Researcher: The target is a LytR/AlgR family response regulator transcription factor from Bacteroidota.

Target sequence: MKTLIIEDEIRAVNQLQLLLKDCDFTFELLEIIDTVEDAVVWFQQNETPDLVFMDIQLADGLSFEIFQKTTVVAPIIFTTAFDQYAIQAFKVNSVDYLLKPIQKDDLNTALDKFIQSNRSFPLDQVTLPISHFTKLFYLTPIILI

Starting minibinder sequence: SKKEIIMRAFGNQAAALILFFLMQIRELKKEGLISEEEEKEARKNFKKGIEKMRELYLEEANQ

The predicted pose of the binder on its target:
Amino acid sequence: MKTLIIEDEIRAVNQLQLLLKDCDFTFELLEIIDTVEDAVVWFQQNETPDLVFMDIQLADGLSFEIFQKTTVVAPIIFTTAFDQYAIQAFKVNSVDYLLKPIQKDDLNTALDKFIQSNRSFPLDQVTLPISHFTKLFYLTPIILI
Amino acid sequence: SKKEIIMRAFGNQAAALILFFLMQIRELKKEGLISEEEEKEARKNFKKGIEKMRELYLEEANQ
């Protein structure tokens, strides 16, 4: 399973790597990326990975800025400090989350859900024209306080 | 399918915006810069924005 980690906190990276080595699944770690800029370049130069772990805060910005600059259709498990109840209010059920610090049982549950979903959604269908998503993205309002 | 790919792109982008929004709310509350009423209104308005974005992606997915 080809896996990308997008995280700038070294302790979080080390913990996730240790937990992934202890899983029943075999992971091929493609890269560990700690900046928006490097993530954008990576997605533009590489085939879509099977799975991405992503945090919201990176060394040079916010992870949502990645989606402003390149199309990402890979399955993402977000790592977050916010529990599931805070996120559920927004009714976005197509994405999975892990509460930091990442616990083994939570990771195994998320990976089991990913494996079931991945059987029904082939990743080789994931290339879209960048101009298509760029148009939709620039027209979509970003709501900040 | 095209529809599934487009709606995954929506999910990825919406999730990142939600996490950023929650981080901003937490910082404002920590600094005492937002009232309970202001937080409720901000959450309501942000939820409307996410739903509008979903509608735009659904329109594209159904073409």

Modeller: Every structure and outcome here is predicted, and none is measured.

Researcher: The first trial makes p.Arg26Tyr and p.Phe46Trp in the starting binder, our initial reference. What happens?

Modeller: Binder Arg26 rests against target Phe82, and binder Phe46 against target Phe90 and Ile143. The pair is computed to be unfavorable. The variant has no reliable placement on the target, so its contacts are unknown. The bulky new rings may be hard to accommodate.

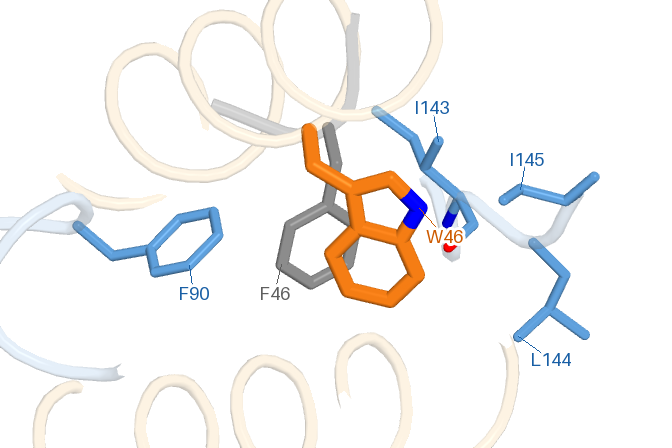
Binder p.Phe46Trp is overlaid on the reference pose, with the old side chain gray, the new one orange, and target residues including Phe90 and Ile143 blue. Dashes in these pictures mark polar contacts in a single prediction; the text counts only contacts that most of the models share.

Researcher: What about p.Phe46Lys with p.Glu60Pro?

Modeller: Binder Phe46 meets target Phe90 and Ile143, while Glu60, also in the binder's second helix, has no steady partner. Predicted binding is greatly reduced, and no dependable pose emerges. Lysine brings charge to a nonpolar patch and proline can disrupt a helix, so either could contribute.

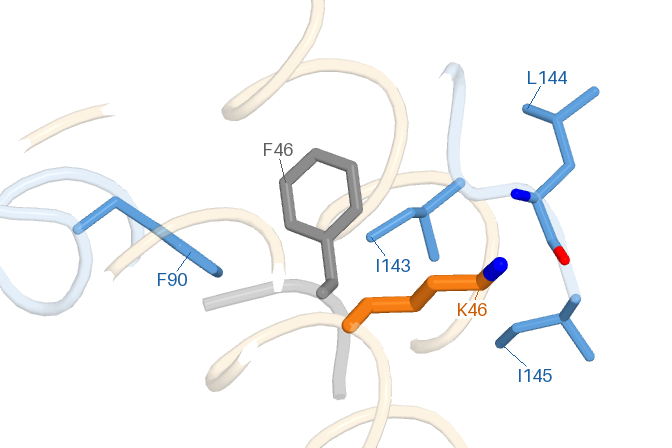
Binder p.Phe46Lys is overlaid on the reference pose beside target Phe90 and Ile143.

Researcher: And p.Ala9Glu with p.Met53Ala?

Modeller: Ala9, in the binder's first helix, grazes target Val72 and Val73; binder Met53 makes no consistent contact. This is a much poorer predicted binder, with an uncertain position. A carboxylate probably suits those valines badly, though shortening methionine might also loosen the binder's own packing.

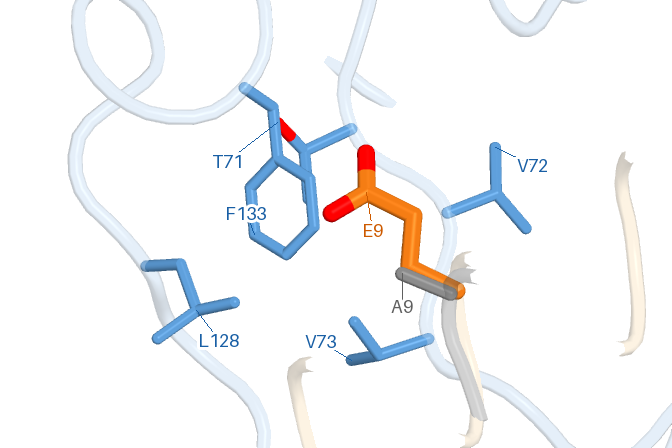
Binder p.Ala9Glu is overlaid on the reference pose near target Val72 and Val73.

Researcher: How do p.Ser1Ala and p.Phe46Asn fare?

Modeller: The binder's terminal Ser1 only brushes target Phe121, whereas its Phe46 lies against target Phe90 and Ile143. The substitutions are predicted to diminish binding. The new contacts cannot be trusted, but a small, polar asparagine seems a poor replacement for a ring among hydrophobic neighbors.

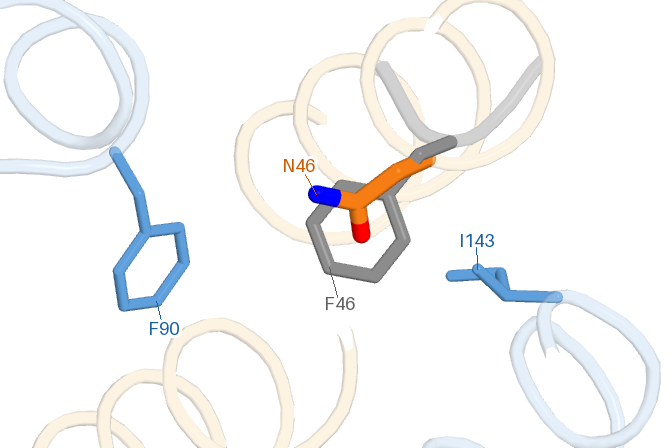
Binder p.Phe46Asn is shown with target Phe90 and Ile143.

Researcher: What follows from p.Phe21Leu and p.Met23Tyr?

Modeller: From the binder's first helix, Phe21 touches target Phe90 and Met23 touches target Phe82. The variant is expected to be a weaker binder, and its placement is unresolved. Leucine may give up useful aromatic packing, or rigid tyrosine may fit less easily than flexible methionine.

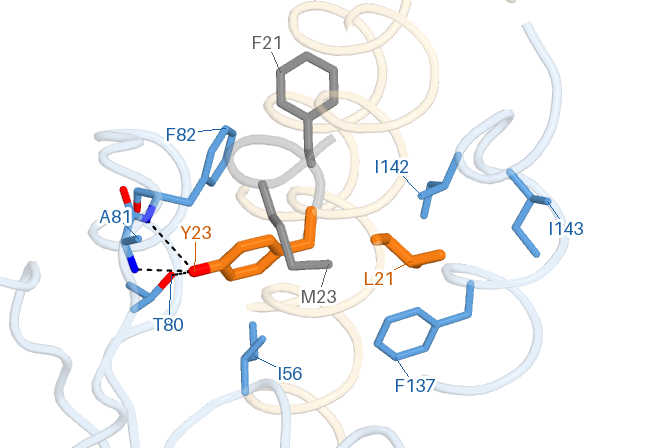
Binder p.Met23Tyr and p.Phe21Leu appear with target residues including Ile56, Phe82 and Ile143.

Researcher: What do p.Ser1Arg and p.Lys47Tyr do?

Modeller: Binder Ser1 skims target Phe121. Binder Lys47 leans on target Phe90, near the like charge of target Lys91. Predicted binding is reduced. Removing that repulsion might seem helpful, and without a credible pose the contacts offer no explanation.

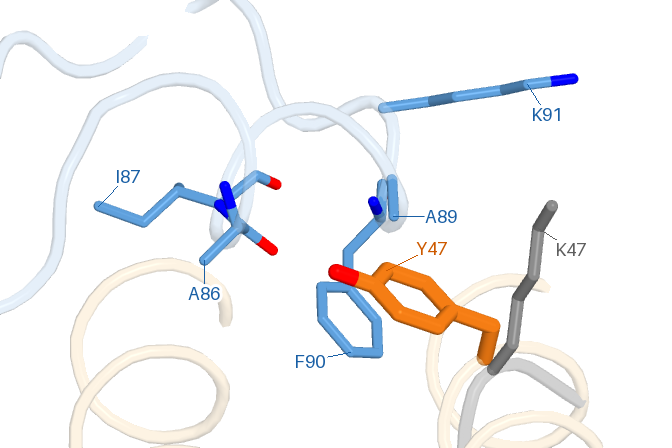
Binder p.Lys47Tyr is overlaid on the reference pose near target Phe90 and Lys91.

Researcher: And p.Leu28Ala with p.Gly49Pro?

Modeller: These sit in the binder's first and second helices respectively, and neither steadily touches the target. The trial is computed to be unfavorable, with no clear docking arrangement. Proline within a helix may distort the fold, and losing leucine may weaken it. The starting design remains the reference.

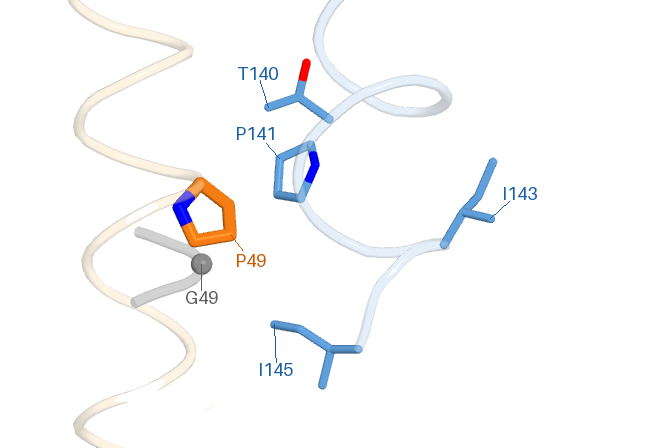
Binder p.Gly49Pro is shown with target Thr140, Pro141, Ile143 and Ile145.

Researcher: What about p.Ile5Val with p.Ala9Ile?

Modeller: Binder Ile5 nestles among target Val73, Phe121, Val126 and Leu128, while binder Ala9 scarcely reaches target Val72 and Val73. Predicted binding is improved, and both substitutions enter the reference.

Binder Val5 keeps target Val73 and Val126, and binder Ile9 now packs against Val73 too. Elsewhere, binder Leu17, Phe21 and Met53 gain target Phe133, Ile143 and Leu136 respectively, although binder Glu4 and Arg8 lose some packing. Moving hydrophobic bulk one turn along the helix may fit this surface better, but neither substitution is tested alone.

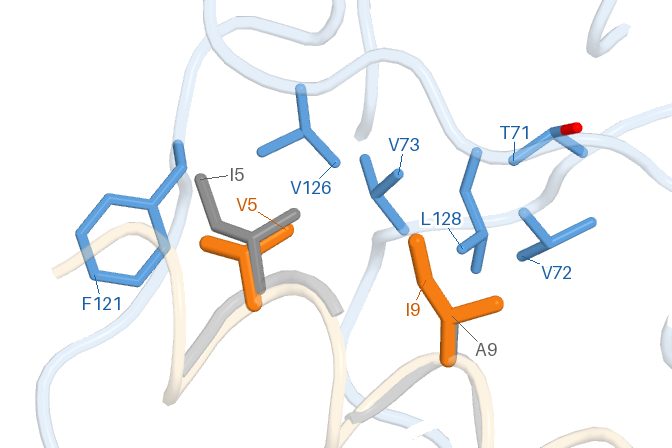
Binder p.Ile5Val and p.Ala9Ile appear near target Val73, Phe121 and Val126, with the old binder overlaid on the new pose.

Researcher: How do p.Ile18Val and p.Glu60Ile compare with that reference?

Modeller: There, binder Ile18 contacts target Ile87, Phe90 and Val92, and binder Glu60 reaches target Leu128. The pair is predicted to boost binding and is carried forward.

Binder Val18 retains only target Phe90, while binder Ile60 meets target Leu136. Binder Glu4, Ile6 and Ile9 pick up target Phe121, Phe133 and Thr71 respectively, but binder Leu17 loses target Phe133, and binder Phe21 and Phe46 lose target Ile143. The smaller valine may let the helix settle differently, and isoleucine plausibly suits a leucine neighbor better than glutamate does.

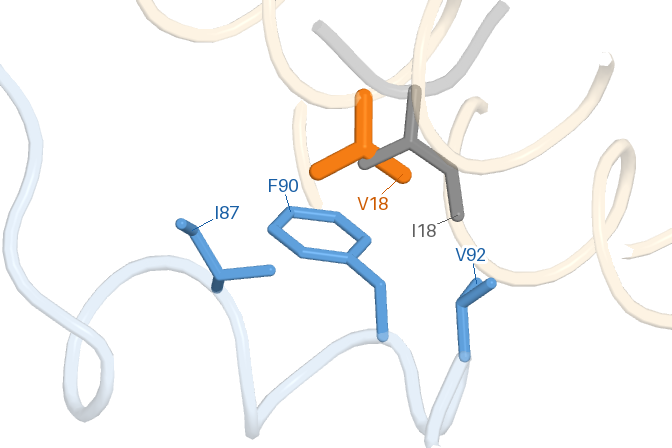
Binder p.Ile18Val is shown with target Ile87, Phe90 and Val92.

Researcher: What happens with p.Gln24Glu and p.Leu56Arg?

Modeller: Neither binder residue has a persistent target contact in the reference. The result is a poorer predicted binder. Glu24 still has no steady partner, and Arg56 reaches target Pro129. Meanwhile, binder Arg8 loses a hydrogen bond to target Asn118, and binder Leu17 parts from target Ile142. New charges beside a largely nonpolar interface may be responsible.

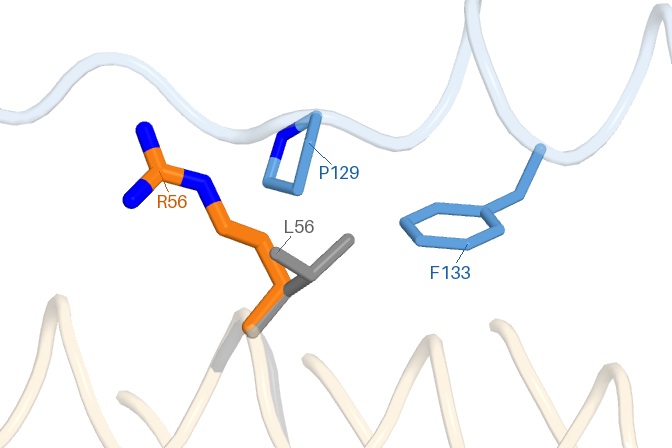
Binder p.Leu56Arg appears with target Pro129 and Phe133, with the old binder overlaid on the new pose.

Researcher: And p.Ala15Leu with p.Leu19Tyr?

Modeller: Both lie midway along the binder's first helix. Ala15 faces target Phe78, Val95 and Tyr97, and Leu19 sits among target Ile56, Phe78, Thr80, Ile87 and Tyr97. The pair is computed to be strongly unfavorable, leaving no convincing pose. Both side chains grow in already close quarters, which probably keeps the helix from seating against the target's strands.

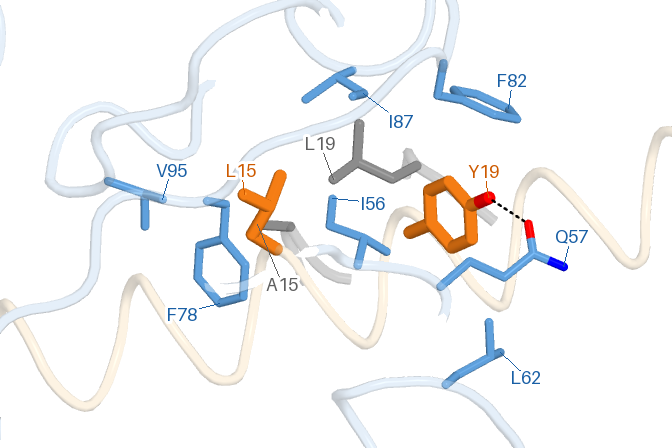
Binder p.Leu19Tyr and p.Ala15Leu appear with target residues including Ile56, Phe78, Ile87 and Val95.

Researcher: What do p.Arg8Met and p.Ile60Phe bring?

Modeller: Binder Arg8 lies along target Pro75 and Phe121 and hydrogen bonds to target Asn118; binder Ile60 touches target Leu136. Predicted binding is reduced.

Met8 keeps that packing and adds target Val73 and Ala74, but lacks the hydrogen bond. Phe60 shifts to target Leu128, Pro129 and Phe133. Binder Asn12 loses its hydrogen bond to the backbone of target Val72, and binder Ile9 and Phe20 lose some packing. The added nonpolar contact apparently fails to repay these losses.

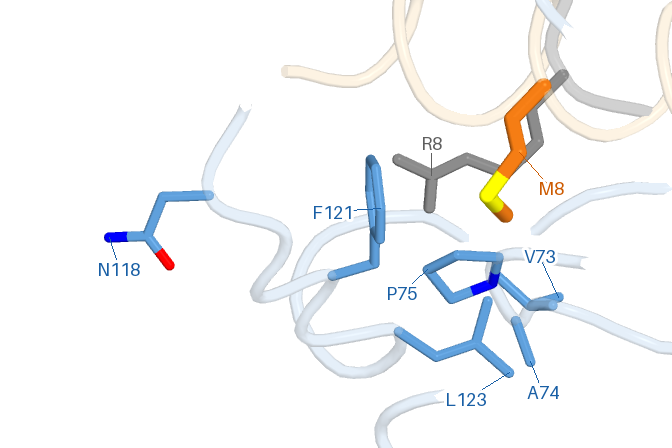
Binder p.Arg8Met is shown with target residues including Pro75, Asn118 and Phe121.

Researcher: How about p.Val18Ile with p.Gly49Ala?

Modeller: Binder Val18 contacts target Phe90, and binder Gly49 lightly brushes target Thr140 and Pro141. The variant is expected to be a weaker binder. Ile18 regains target Ile87 and Val92, while Ala49 has no steady contact. Binder Phe20 loses target Leu144, and binder Leu22 loses target Ile87. Extra bulk at position 18 may displace its neighbors, consistent with the earlier valine trial, though both comparisons include another substitution.

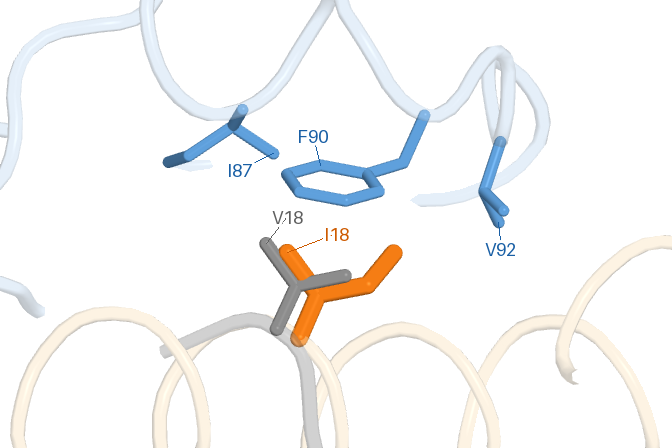
Binder p.Val18Ile is shown with target Ile87, Phe90 and Val92.

Researcher: What comes of p.Ile9Ala and p.Phe20Tyr?

Modeller: Binder Ile9 engages target Thr71, Val73 and Phe133, and binder Phe20 engages target Leu62, Phe64 and Leu144. The substitutions are predicted to diminish binding.

Ala9 makes only glancing contacts, and Tyr20 loses target Leu144. Binder Arg8 gains target Val73 but loses its bond to target Asn118, while binder Ile6 and Ala42 lose target Phe133 and Ile145 respectively. A gap at position 9 or a hydroxyl among nonpolar residues could account for the result.

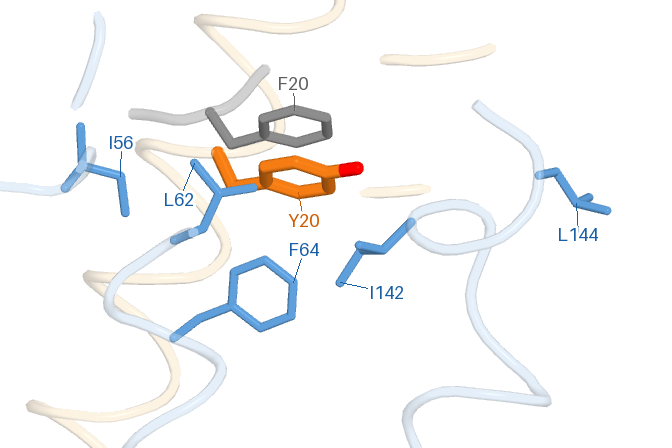
Binder p.Phe20Tyr appears with target residues including Leu62, Phe64 and Leu144.

Researcher: And p.Phe20Ala with p.Arg26Met?

Modeller: Binder Phe20 touches target Leu62, Phe64 and Leu144, and binder Arg26 rests on target Phe82. This is a better predicted binder and becomes the reference.

Ala20 keeps only target Phe64, Met26 stays on target Phe82, and binder Met23 gains target Ile56 and Gln57. Removing the ring may let this stretch of helix approach more closely, while methionine offers Phe82 an uncharged, flexible partner. Their contributions cannot be separated.

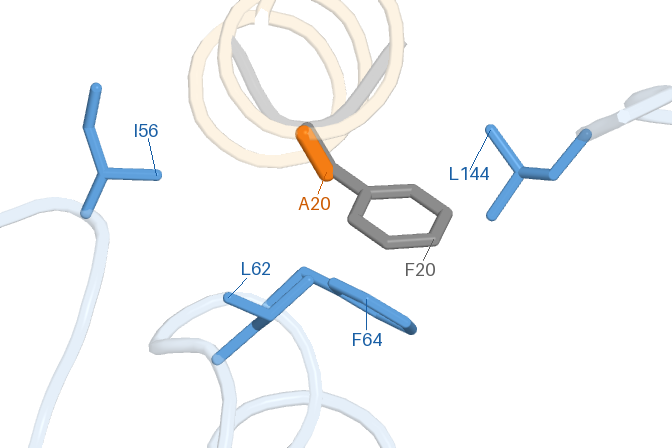
Binder p.Phe20Ala is shown with target Ile56, Leu62, Phe64 and Leu144.

Researcher: What about p.Val5Ile with p.Leu19Ile?

Modeller: Binder Val5 now touches target Val73, Phe121, Val126 and Leu128. Binder Leu19 remains among target Ile56, Phe78, Thr80, Ile87 and Tyr97. Predicted binding is greatly reduced, so the reference stands.

Ile5 loses target Val73 and Leu128, while Ile19 keeps all of leucine's partners and adds target Phe82. These contacts hardly explain so large an effect. Isoleucine branches closer to the backbone than leucine and might strain the fit at position 19, but position 5 could also contribute.

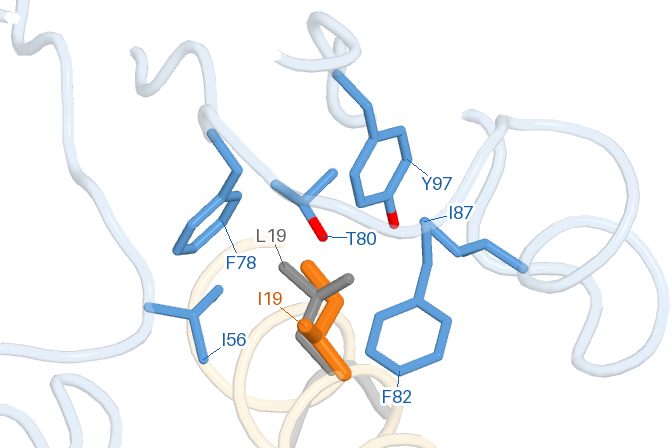
Binder p.Leu19Ile appears with target residues including Phe78, Phe82, Ile87 and Tyr97.

Researcher: Which design is best overall?

Modeller: The current reference, carrying p.Ile5Val, p.Ala9Ile, p.Ile18Val, p.Phe20Ala, p.Arg26Met and p.Glu60Ile. It is expected to be a much stronger binder than the start, and its interface is modelled with confidence.

Final sequence: SKKEVIMRIFGNQAAALVLAFLMQIMELKKEGLISEEEEKEARKNFKKGIEKMRELYLEIANQ

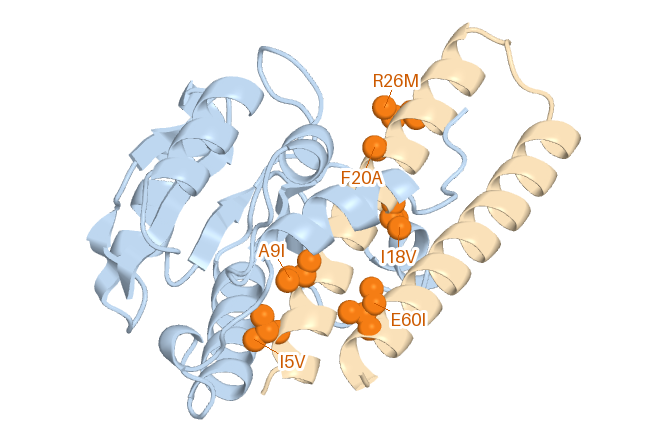
The whole final complex shows the target in pale blue and the binder in pale orange, with side chains that differ from the start as orange spheres.

Researcher: What does this target want from a binder?

Modeller: The predictions favor a hydrophobic first helix with carefully sized side chains. At its center, binder Ala15, Ala16 and Leu19 cover the surface around target Phe78. Smaller residues, valine at 5 and 18 and alanine at 20, are favored alongside isoleucine at 9 against target Val73 and methionines at 23 and 26 against target Phe82. Binder Arg8 and Asn12 add hydrogen bonds to the target backbone from Val72 to Ala74.

Binder Phe21 and Phe46 supply aromatic packing against target Phe90 and Leu144. On the binder's second helix, Met53, Leu56, Tyr57 and Ile60 cover the nonpolar patch of target Phe133, Leu136 and Phe137.

The predictions discourage enlarging binder positions 15 and 19 together, replacing Phe46, adding charge beside hydrophobic patches, and putting proline in the second helix. Even swaps among valine, isoleucine and leucine deserve care, and extra contacts do not reliably improve predicted binding. Because every trial pairs substitutions, each preference at a single position remains an inference.